# Fitting an antibody to a polyhydroxyalkanoic acid system protein

An oily side chain gains by hiding from water, while a charged one pays for losing water unless it finds a partner. A site that mixes the two asks a binder to satisfy both at once. Our target, a polyhydroxyalkanoic acid system protein from Planctomycetia, has such a site, with aromatic and aliphatic groups alongside aspartates, a lysine and exposed backbone.

The target sequence: MIKRYSYQLLTAVADLQTEIYKHTKKPSMPKLLTAVEHSLGKESAKATLSSFMDEALQTYGDSVDDVQSQWNDYELEFSFKAMGMTVSGQLIVADDVVTVNGKIPFALSMFRGKIERTMEDALRKALQ

The starting antibody, heavy and light variable domains: VH: QVQLQQSGAEVKKPGSSVKVSCKASGGIFVFSGISWVRQAPGQGLEWMGGIIILFGTTNYAQKFQGRVTITADESTSTAYMELSSLRSEDTAVYYCAQGFLTPLRLGYWGKGTLVTVSS VL: SYVLTQPPSASGTPGQRVAISCSGSNSNLGRFDIHWYQQLPGAAPKLLIYSNNKRASGVPDRFSGSNSGTSASLAISRLQSEDEADYYCAAEDSSRNILVFGGGTKVTVL

Predicted complex (target, then binder):
């Protein structure tokens, strides 16, 4: 029954759907934002988080691709690819707070809250 | 630095079920993919299925579809594999193994759980 | 039901190079990422090579992998006695979210 569509018609429908996507819109890259308070001061917090990130790389490095990270003073820029999906973000260390902001694939948007809580818990433990 | 602690060996009768546990530590469980892989005596590795904890989604090898159930409990950081309608050919060592956001690239392995099915 | 085929055994003397092939049910192996696992006697498997040719952490550089698109291969150069183990290729089918193991190759160091 459904096989009654001609090949030319199915191709035209697929092409139209592609054009509609182009014009209705740009993908929304869901953002993560979490902040964890601490009392370590920024020098000690940065040192603690550098160790935490090194441990994370050793734990997960064989599970991800294209790992990049770079400190610039008290800001860490990072990105990696898991399951073909790119995750990127920035970790900002201040004297009394660490802020993480990140971009996740749209496919993960319904899990944003859980990801934020999980990261917050992990950072809180790392920072005390 | 992930460690996977599996439950102890079991002896089962044909027709029954077995549930093997796998408790994870040293990582962030929510971001884990957990797979179950078995190995009959003198035989090769056989992937049974896996779960992505964050999504709660499972996929199973066709051979085990309908007999295997993989679950996880985030509060205890524990994954489970239950195999039903046991037969003698299900006698094997059952491994849990873990990857990051994927059950398909397995960087950490438990020590295995021997399940013996005998009448 | 995709099948990966490996030779059941391979052997060499210390210092030699041993290669293990891994071929699929069809010639389009290039659509998969191929991983390799080492299983020492009495031990759990260990990830050796991932994504066709990347060595896992702590794996010596005498282990190398490749995927030509029609077959995959694990090579062990400068063979040592501790390399005596079973080796498994595995195909990651990310489109169906399943993993398929090859039948395994027992490497004997003579």
């Amino acid at each position: 029954m459904i096989k009654r569509y001609s090949y030319q018609l199915l191709t035209a429908v697929a092409d139209l759907q592609t054009e509609i996507y182009k014009h209705t819109k740009k993908p929304s890259m869901p953002k993560l934002l979490t902040a964890v308070e601490h009392s370590l001061g920024k020098e000690s917090a940065k040192a603690t988080l550098s160790s935490f990130m090194d441990e994370a790389l050793q734990t997960y490095g064989d599970s991800v691709d294209d790992v990049q990270s770079q400190w610039n003073d008290y800001e860490l820029e990072f990105s990696f690819k898991a399951m073909g999906m790119t995750v990127s973000g920035q970790l900002i260390v201040a004297d009394d707070v660490v802020t993480v902001n990140g971009k996740i694939p749209f496919a993960l948007s319904m899990f944003r809250g859980k990801i934020e809580r999980t990261m917050e818990d992990a950072l809180r433990k790392a920072l005390q | 630095q992930v460690q996977l602690q599996q439950s102890g060996a079991e002896v089962k009768k044909p027709g029954s079920s077995v549930k093997v546990s796998c408790k994870a530590s040293g990582g962030i469980f929510v971001f884990s993919g957990i797979s179950w892989v078995r190995q009959a005596p003198g035989q090769g590795l056989e992937w049974m299925g896996g779960i992505i904890i964050l999504f709660g989604t499972t996929n199973y090898a066709q051979k085990f579809q309908g007999r295997v159930t993989i679950t996880a409990d985030e509060s205890t950081s524990t994954a489970y594999m239950e195999l039903s309608s046991l037969r003698s050919e299900d006698t094997a060592v059952y491994y849990c193994a873990q990857g990051f956001l994927t059950p398909l690239r397995l960087g950490y392995w438990g020590k295995g759980t021997l399940v013996t099915v005998s009448s | 039901s995709y099948v990966l085929t490996q030779p059941p055994s391979a052997s060499g003397t210390p210092g030699q190079r041993v290669a293990i092939s891994c071929s699929g049910s069809n010639s389009n192996l290039g659509r998969f990422d191929i991983h390799w696992y080492q299983q020492l006697p009495g031990a759990a498997p260990k990830l050796l090579i991932y994504s066709n040719n990347k060595r896992a952490s702590g794996v010596p550089d005498r282990f190398s992998g490749s995927n030509s698109g029609t077959s995959a291969s694990l090579a062990i150069s400068r063979l040592q006695s501790e390399d005596e183990a079973d080796y498994y290729c595995a195909a990651e089918d990310s489109s169906r979210n399943i993993l398929v193991f090859g039948g395994g190759t027992k490497v004997t160091v003579l």

Numbering runs sequentially along each chain, rather than by an antibody convention. Every structure here is computed, and every effect comes from comparing predicted interfaces, with nothing measured. Each candidate makes one replacement in the current lead, the best design so far.

## Heavy isoleucine 28 to phenylalanine

Heavy Ile28, in CDR-H1, holds target Tyr60 through a backbone hydrogen bond. Carrying phenylalanine here, the antibody is predicted to be a stronger binder than the starting design, and this candidate becomes the current lead.

The hydrogen bond survives, and the ring settles against target Tyr60, Thr118 and Ala122. It likely covers a largely nonpolar patch that the shorter isoleucine cannot reach.

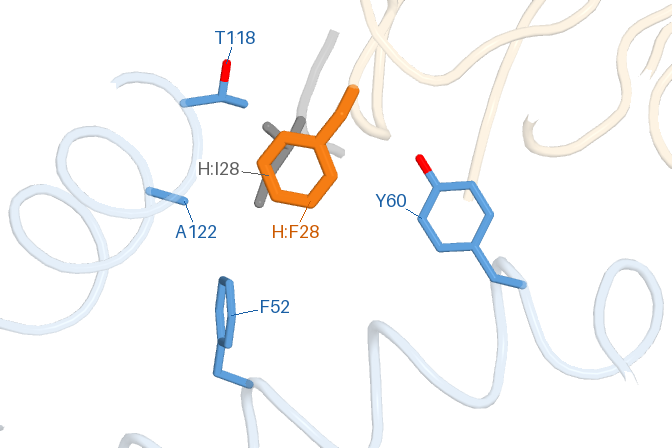
Heavy isoleucine 28 to phenylalanine near target Phe52, Tyr60, Thr118 and Ala122, with the old side chain gray, the new one orange and target residues blue. The close-ups each come from a single predicted structure, whose polar contacts are dashed; a bond that most other predictions lack is treated as absent in the text.

## Light glutamate 92 to aspartate

Light Glu92, in CDR-L3, has no lasting contact with the target. The prediction for aspartate is that binding goes up, so the replacement is carried forward.

Asp92 keeps the charge on a shorter side chain and makes no steady contact either. The contacts do not explain the gain.

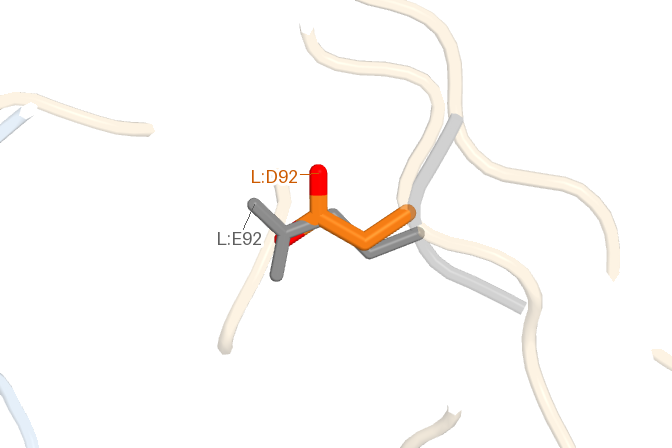
Light glutamate 92 to aspartate, with no target residue near enough to draw.

## Light asparagine 97 to serine

Light Asn97, in the same loop, also lacks a stable partner on the target. In silico, the serine variant's affinity is on par with the current lead, which stays.

Ser97 finds no partner, and heavy Leu101 loses touch with target Met83. Exchanging small, neutral polar groups away from the interface seems to matter little.

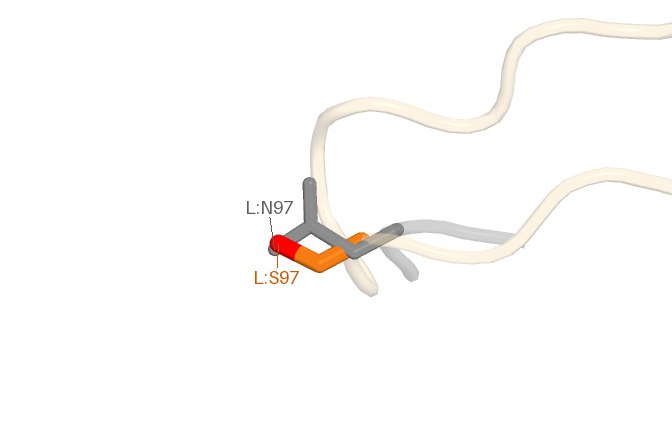
Light asparagine 97 to serine, with no target residue within drawing range.

## Light lysine 54 to histidine

Light Lys54, in CDR-L2, forms a salt bridge with target Asp65. Histidine has essentially no effect on predicted binding, and lysine is kept.

The shorter, mostly neutral His54 no longer engages the target. The bridge may be worth little because water competes well for both charges.

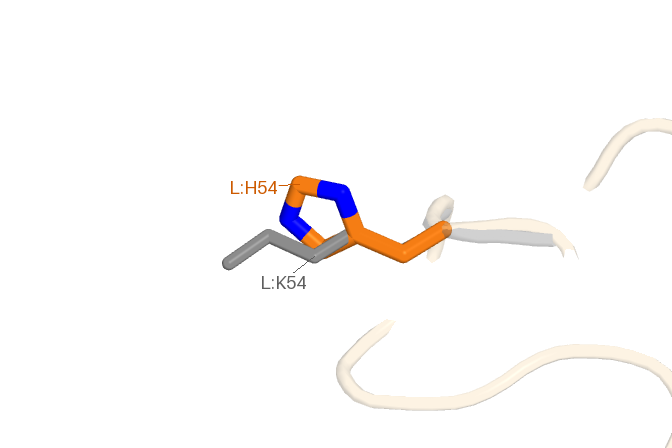
Light lysine 54 to histidine, with the old binder laid onto the new pose and no target residue close enough to show.

## Heavy tyrosine 108 to phenylalanine

Heavy Tyr108, in CDR-H3, rests against target Thr59 and hydrogen bonds to its backbone. With phenylalanine, the antibody is expected to be a weaker binder than the current lead, so the replacement is dropped.

The ring still meets Thr59, but the hydrogen bond leaves with the hydroxyl. That suggests a purely nonpolar group is a poorer match for this spot.

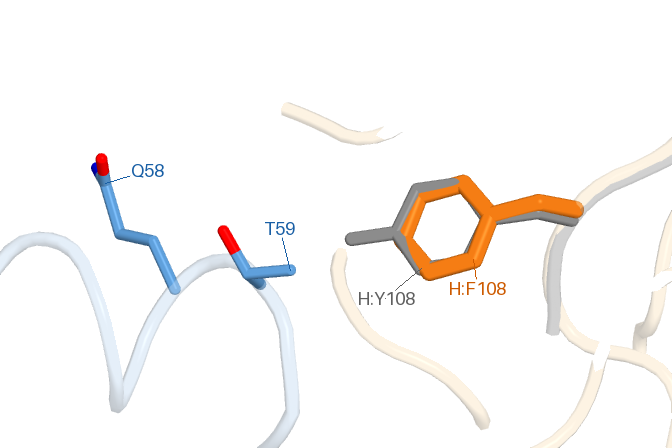
Heavy tyrosine 108 to phenylalanine beside target Gln58 and Thr59.

## Heavy tyrosine 108 to arginine

This candidate trades the same tyrosine, with its ring contact and hydrogen bond at target Thr59, for a flexible cation. The computed verdict is that binding is flat, and tyrosine stays.

Arg108 touches Thr59 without the hydrogen bond, and the antibody shifts. Heavy Phe28 leaves target Thr118 for Phe52 and Ala56, and heavy Ser32 gains a hydrogen bond to target Tyr60. Heavy Gln1 and light Tyr50 lose their holds on target Thr59 and Asp62, respectively. The rearrangement may offset the missing bond in a way that phenylalanine does not.

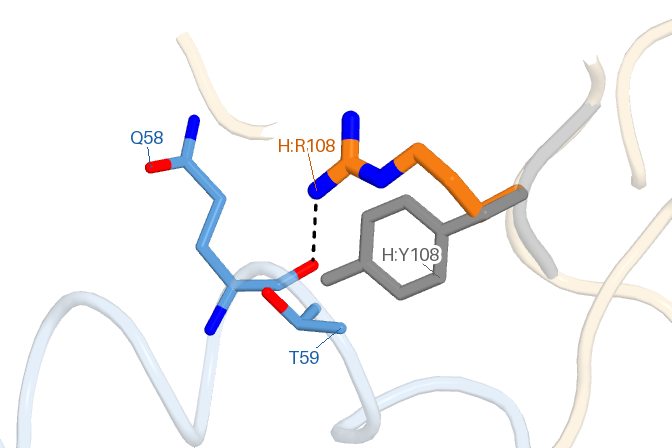
Heavy tyrosine 108 to arginine near target Gln58 and Thr59, with the old binder overlaid on the new pose.

## Heavy leucine 101 to phenylalanine

Heavy Leu101, in CDR-H3, leans on target Met83. In silico, the phenylalanine variant's affinity falls far below that of the current lead, so leucine remains.

Phe101 still touches Met83, while heavy Phe28 moves from target Thr118 to Phe52. A rigid ring may be too bulky here, though these modest contact changes do not account for so large a loss.

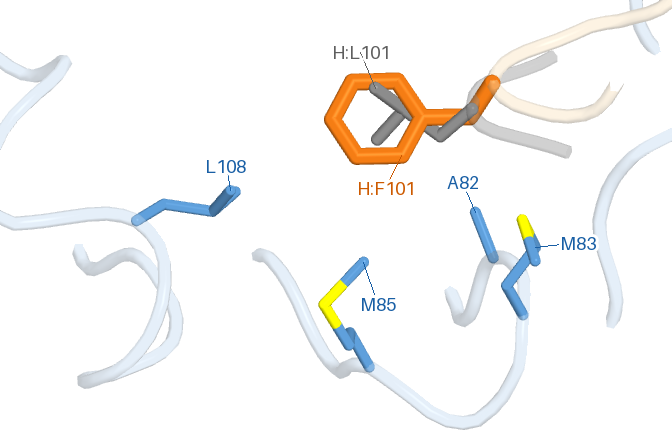
Heavy leucine 101 to phenylalanine among target Ala82, Met83, Met85 and Leu108.

## Heavy glycine 107 to arginine

Heavy Gly107, in CDR-H3, has no side chain and no steady target contact. Arginine improves predicted binding, and this candidate becomes the current lead.

Arg107 lies against target Asp62 and forms a salt bridge with it, while heavy Arg105 gains a hydrogen bond to the backbone of target Val64. The added positive charge likely complements this acidic stretch and may help seat the loop.

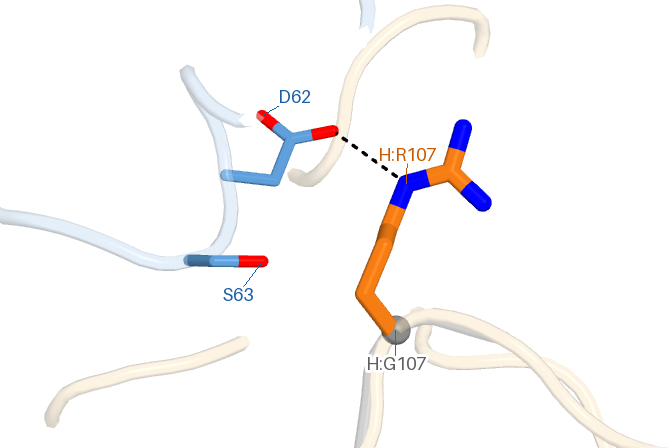
Heavy glycine 107 to arginine near target Asp62 and Ser63, with the old binder placed on the new pose.

## Heavy phenylalanine 100 to tyrosine

Heavy Phe100, in CDR-H3, nestles among target Tyr60, Val64, Phe80 and Ala82. Carrying tyrosine, the antibody is predicted to be a far weaker binder than the current lead, and the replacement is discarded.

The prediction cannot place this candidate reliably, so there are no new contacts to read. Plausibly, the hydrophobic pocket offers the extra hydroxyl neither room nor a hydrogen-bonding partner.

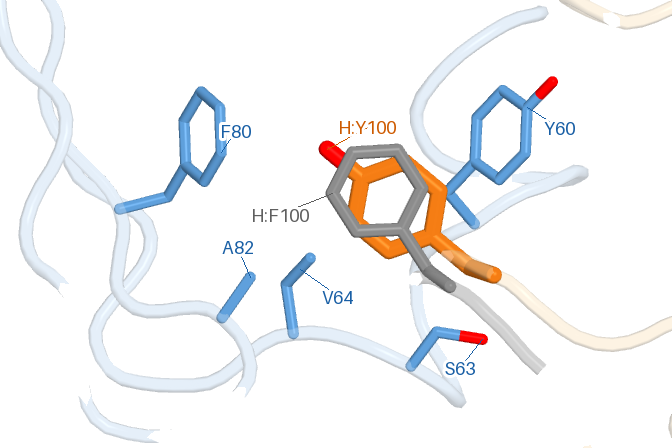
Heavy phenylalanine 100 to tyrosine with target Tyr60, Ser63, Val64, Phe80 and Ala82.

## Heavy phenylalanine 55 to valine

Heavy Phe55, in CDR-H2, contacts target Leu108 and Phe111. The call for valine is that predicted binding holds level, leaving the current lead in place.

Val55 keeps Phe111 but loses Leu108, and neighboring heavy Leu54 picks up target Ile115. A smaller hydrophobic group appears sufficient, perhaps helped by that neighbor.

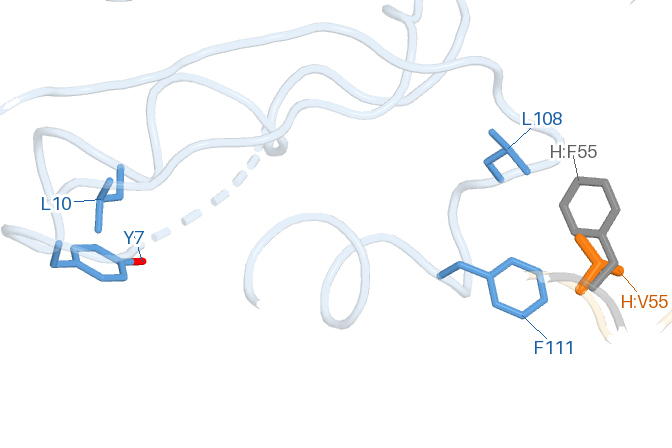
Heavy phenylalanine 55 to valine near target Tyr7, Leu10, Leu108 and Phe111.

## Heavy phenylalanine 55 to arginine

Here the ring against target Leu108 and Phe111 gives way to a charged side chain. Modelled affinity declines relative to the current lead, so phenylalanine is retained.

Arg55 touches only Phe111. Heavy Phe100 exchanges target Phe80 for Ser63, and heavy Arg105 loses its hydrogen bonds to the backbone of target Asp62 and Val64. Since valine gives up Leu108 without penalty, the likelier problem is an unpaired charge on an oily surface.

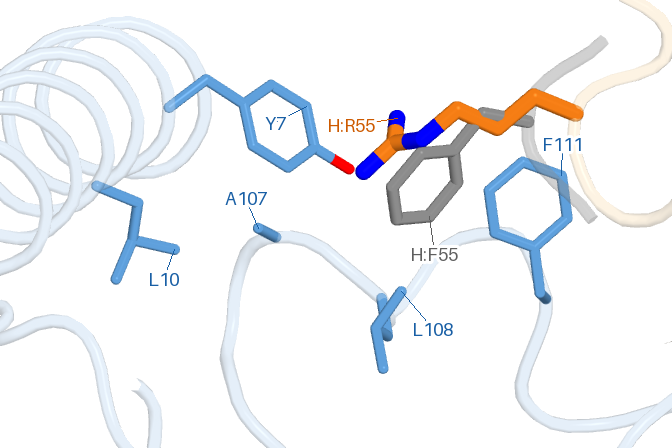
Heavy phenylalanine 55 to arginine near target Tyr7, Leu10, Ala107, Leu108 and Phe111.

## Light asparagine 97 to serine, with heavy Arg107 present

In the current lead, light Asn97 just grazes target Met83. Serine again leaves predicted binding about the same and is not adopted.

Ser97 has no steady contact, which suggests that the brush with Met83 contributes little.

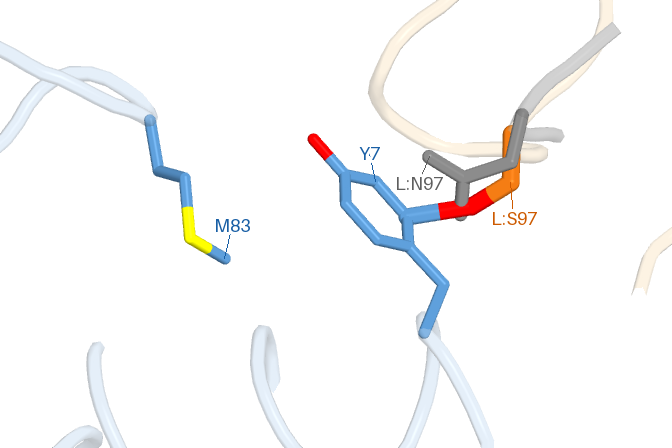
Light asparagine 97 to serine near target Tyr7 and Met83.

## Heavy phenylalanine 28 to glutamine

Heavy Phe28 covers target Tyr60, Thr118 and Ala122, and its backbone hydrogen bonds to Tyr60. With glutamine, the antibody is predicted to be a weaker binder than the current lead, so the ring stays.

Gln28 preserves the hydrogen bond and the Thr118 contact, but no longer lies against Tyr60 or Ala122. Together with the isoleucine result, this points to broad nonpolar coverage as phenylalanine's advantage.

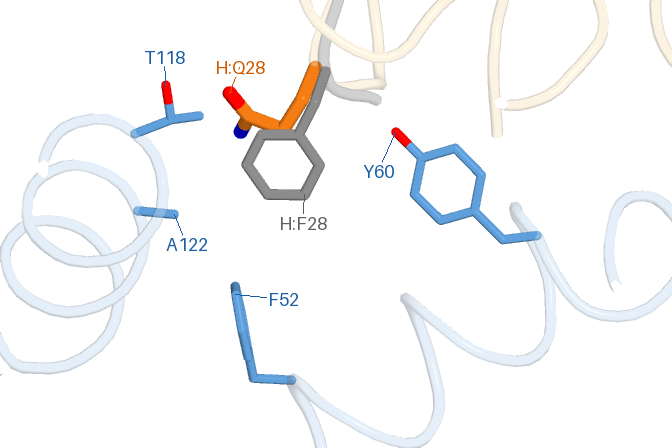
Heavy phenylalanine 28 to glutamine with target Phe52, Tyr60, Thr118 and Ala122.

## Heavy phenylalanine 31 to leucine

Heavy Phe31, in CDR-H1, presses against target Ile115 and Thr118 on a helix. The forecast for leucine is that binding is sharply down, and the candidate is set aside.

Leu31 makes no lasting contact. Heavy Arg105 also loses its bonds to target Asp62, Val64 and Asp65, although heavy Leu54 gains target Ile115 and heavy Phe100 gains target Ser63. Hydrophobicity alone seems insufficient: the ring's reach may brace the wider interface.

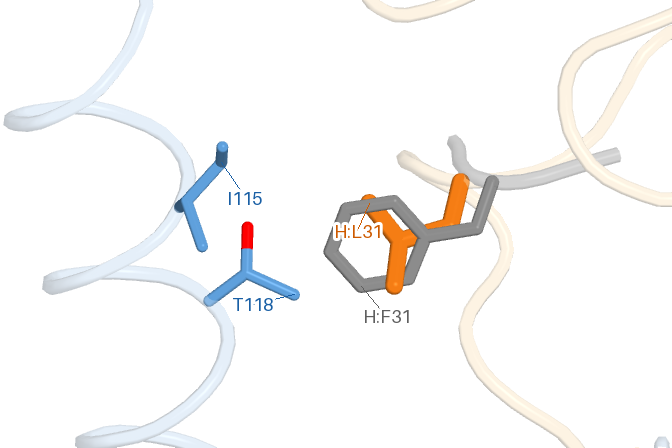
Heavy phenylalanine 31 to leucine beside target Ile115 and Thr118.

## Light asparagine 97 to aspartate

Light Asn97, which only skims target Met83, now takes a negative charge with little change in shape. In silico, affinity drops far below that of the current lead, and asparagine is kept.

Asp97 touches target Ser6. Heavy Phe100 trades target Phe80 for Ser63, and heavy Arg105 loses target Val64 and Asp65. Because neutral serine is tolerated, the charge is the likely cause, though how it disturbs the heavy chain's contacts is unclear.

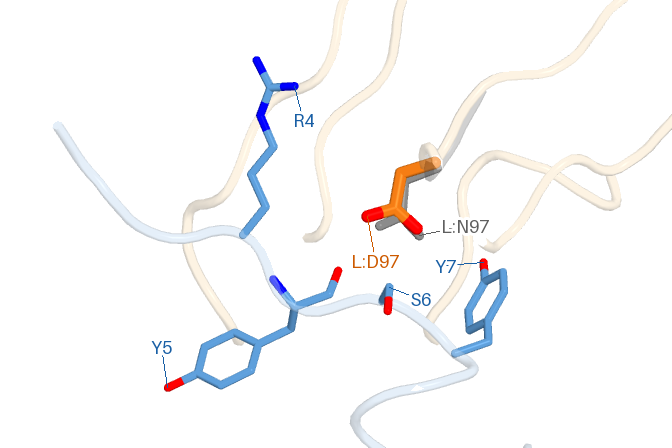
Light asparagine 97 to aspartate near target Arg4, Tyr5, Ser6 and Tyr7, with the old binder superimposed on the new pose.

## Heavy arginine 105 to serine

Heavy Arg105, in CDR-H3, lies along target Ser63, hydrogen bonds to the backbone of Asp62, Ser63 and Val64, and pairs with Asp65. Serine greatly weakens predicted binding, so arginine remains.

Ser105 has no steady partner, and the pose moves. Heavy Phe100 slips from target Phe80 toward Ser63, and heavy Arg107 no longer rests against target Asp62, though light Tyr50 gains a bond to that residue's backbone. Serine probably lacks the length, charge and hydrogen bond donors to organize this segment.

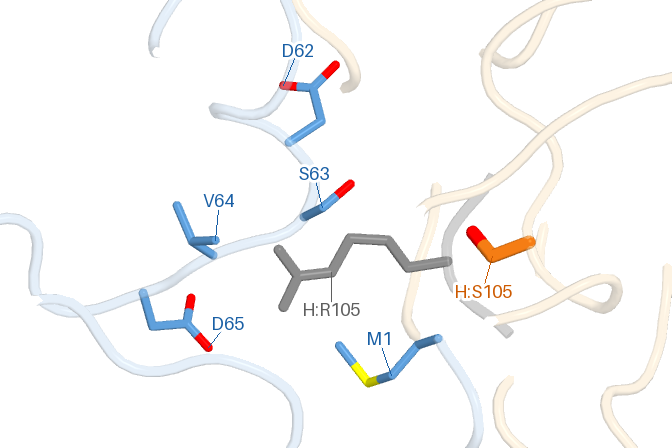
Heavy arginine 105 to serine with target Met1, Asp62, Ser63, Val64 and Asp65.

## Heavy phenylalanine 55 to isoleucine

This candidate replaces the ring touching target Leu108 and Phe111 with a branched aliphatic group. Carrying isoleucine, the antibody is expected to bind no differently from the current lead, which stands.

As with valine, only the Phe111 contact remains, and heavy Leu54 gains target Ile115. Heavy Phe28 also loses target Thr118. Nonpolar character seems to count for more than shape at position 55.

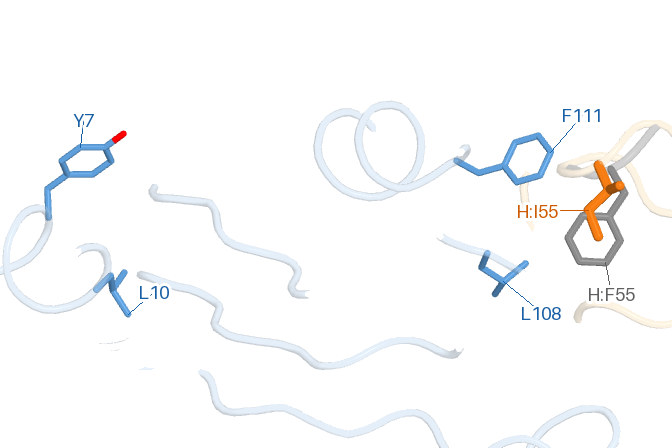
Heavy phenylalanine 55 to isoleucine near target Tyr7, Leu10, Leu108 and Phe111.

## The resulting design

The best design combines heavy isoleucine 28 to phenylalanine, light glutamate 92 to aspartate and heavy glycine 107 to arginine. It is predicted to bind far better than the start, with a confidently modelled interface.

Its sequence: VH: QVQLQQSGAEVKKPGSSVKVSCKASGGFFVFSGISWVRQAPGQGLEWMGGIIILFGTTNYAQKFQGRVTITADESTSTAYMELSSLRSEDTAVYYCAQGFLTPLRLRYWGKGTLVTVSS VL: SYVLTQPPSASGTPGQRVAISCSGSNSNLGRFDIHWYQQLPGAAPKLLIYSNNKRASGVPDRFSGSNSGTSASLAISRLQSEDEADYYCAADDSSRNILVFGGGTKVTVL

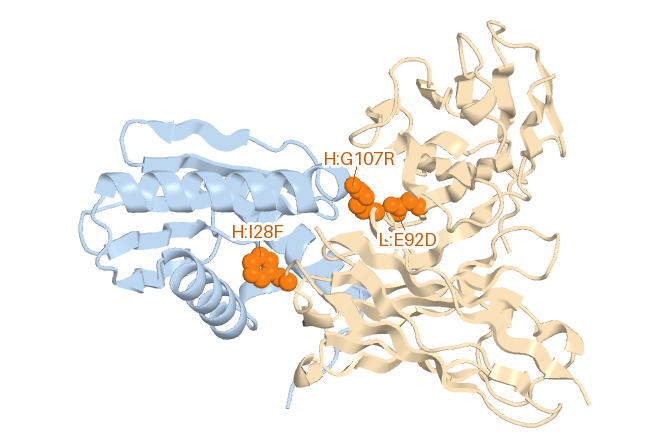
The whole final complex, with the target pale blue, the binder pale orange and side chains that differ from the start as orange spheres.

## What this target wants from a binder

The predictions favor phenylalanines on the target's nonpolar surfaces: heavy Phe28 across Tyr60, Thr118 and Ala122, heavy Phe31 against Ile115 and Thr118, and heavy Phe100 in the pocket by Val64 and Phe80. Heavy position 55 accepts phenylalanine, valine or isoleucine against target Phe111.

Along the target's acidic stretch from Asp62 to Asp65, they favor arginines at heavy 105 and 107, while the salt bridge from light Lys54 appears dispensable. Tyrosine suits heavy 108 beside target Thr59, with arginine comparable in a shifted pose. Aspartate is preferred to glutamate at light 92, for reasons the contacts do not reveal.

The largest predicted losses mark what to avoid: shrinking heavy Phe31 or Arg105, adding a hydroxyl to heavy Phe100, putting a ring at heavy 101, or placing a negative charge at light 97. Glutamine at heavy 28, arginine at heavy 55 and phenylalanine at heavy 108 are also disfavored, though less severely.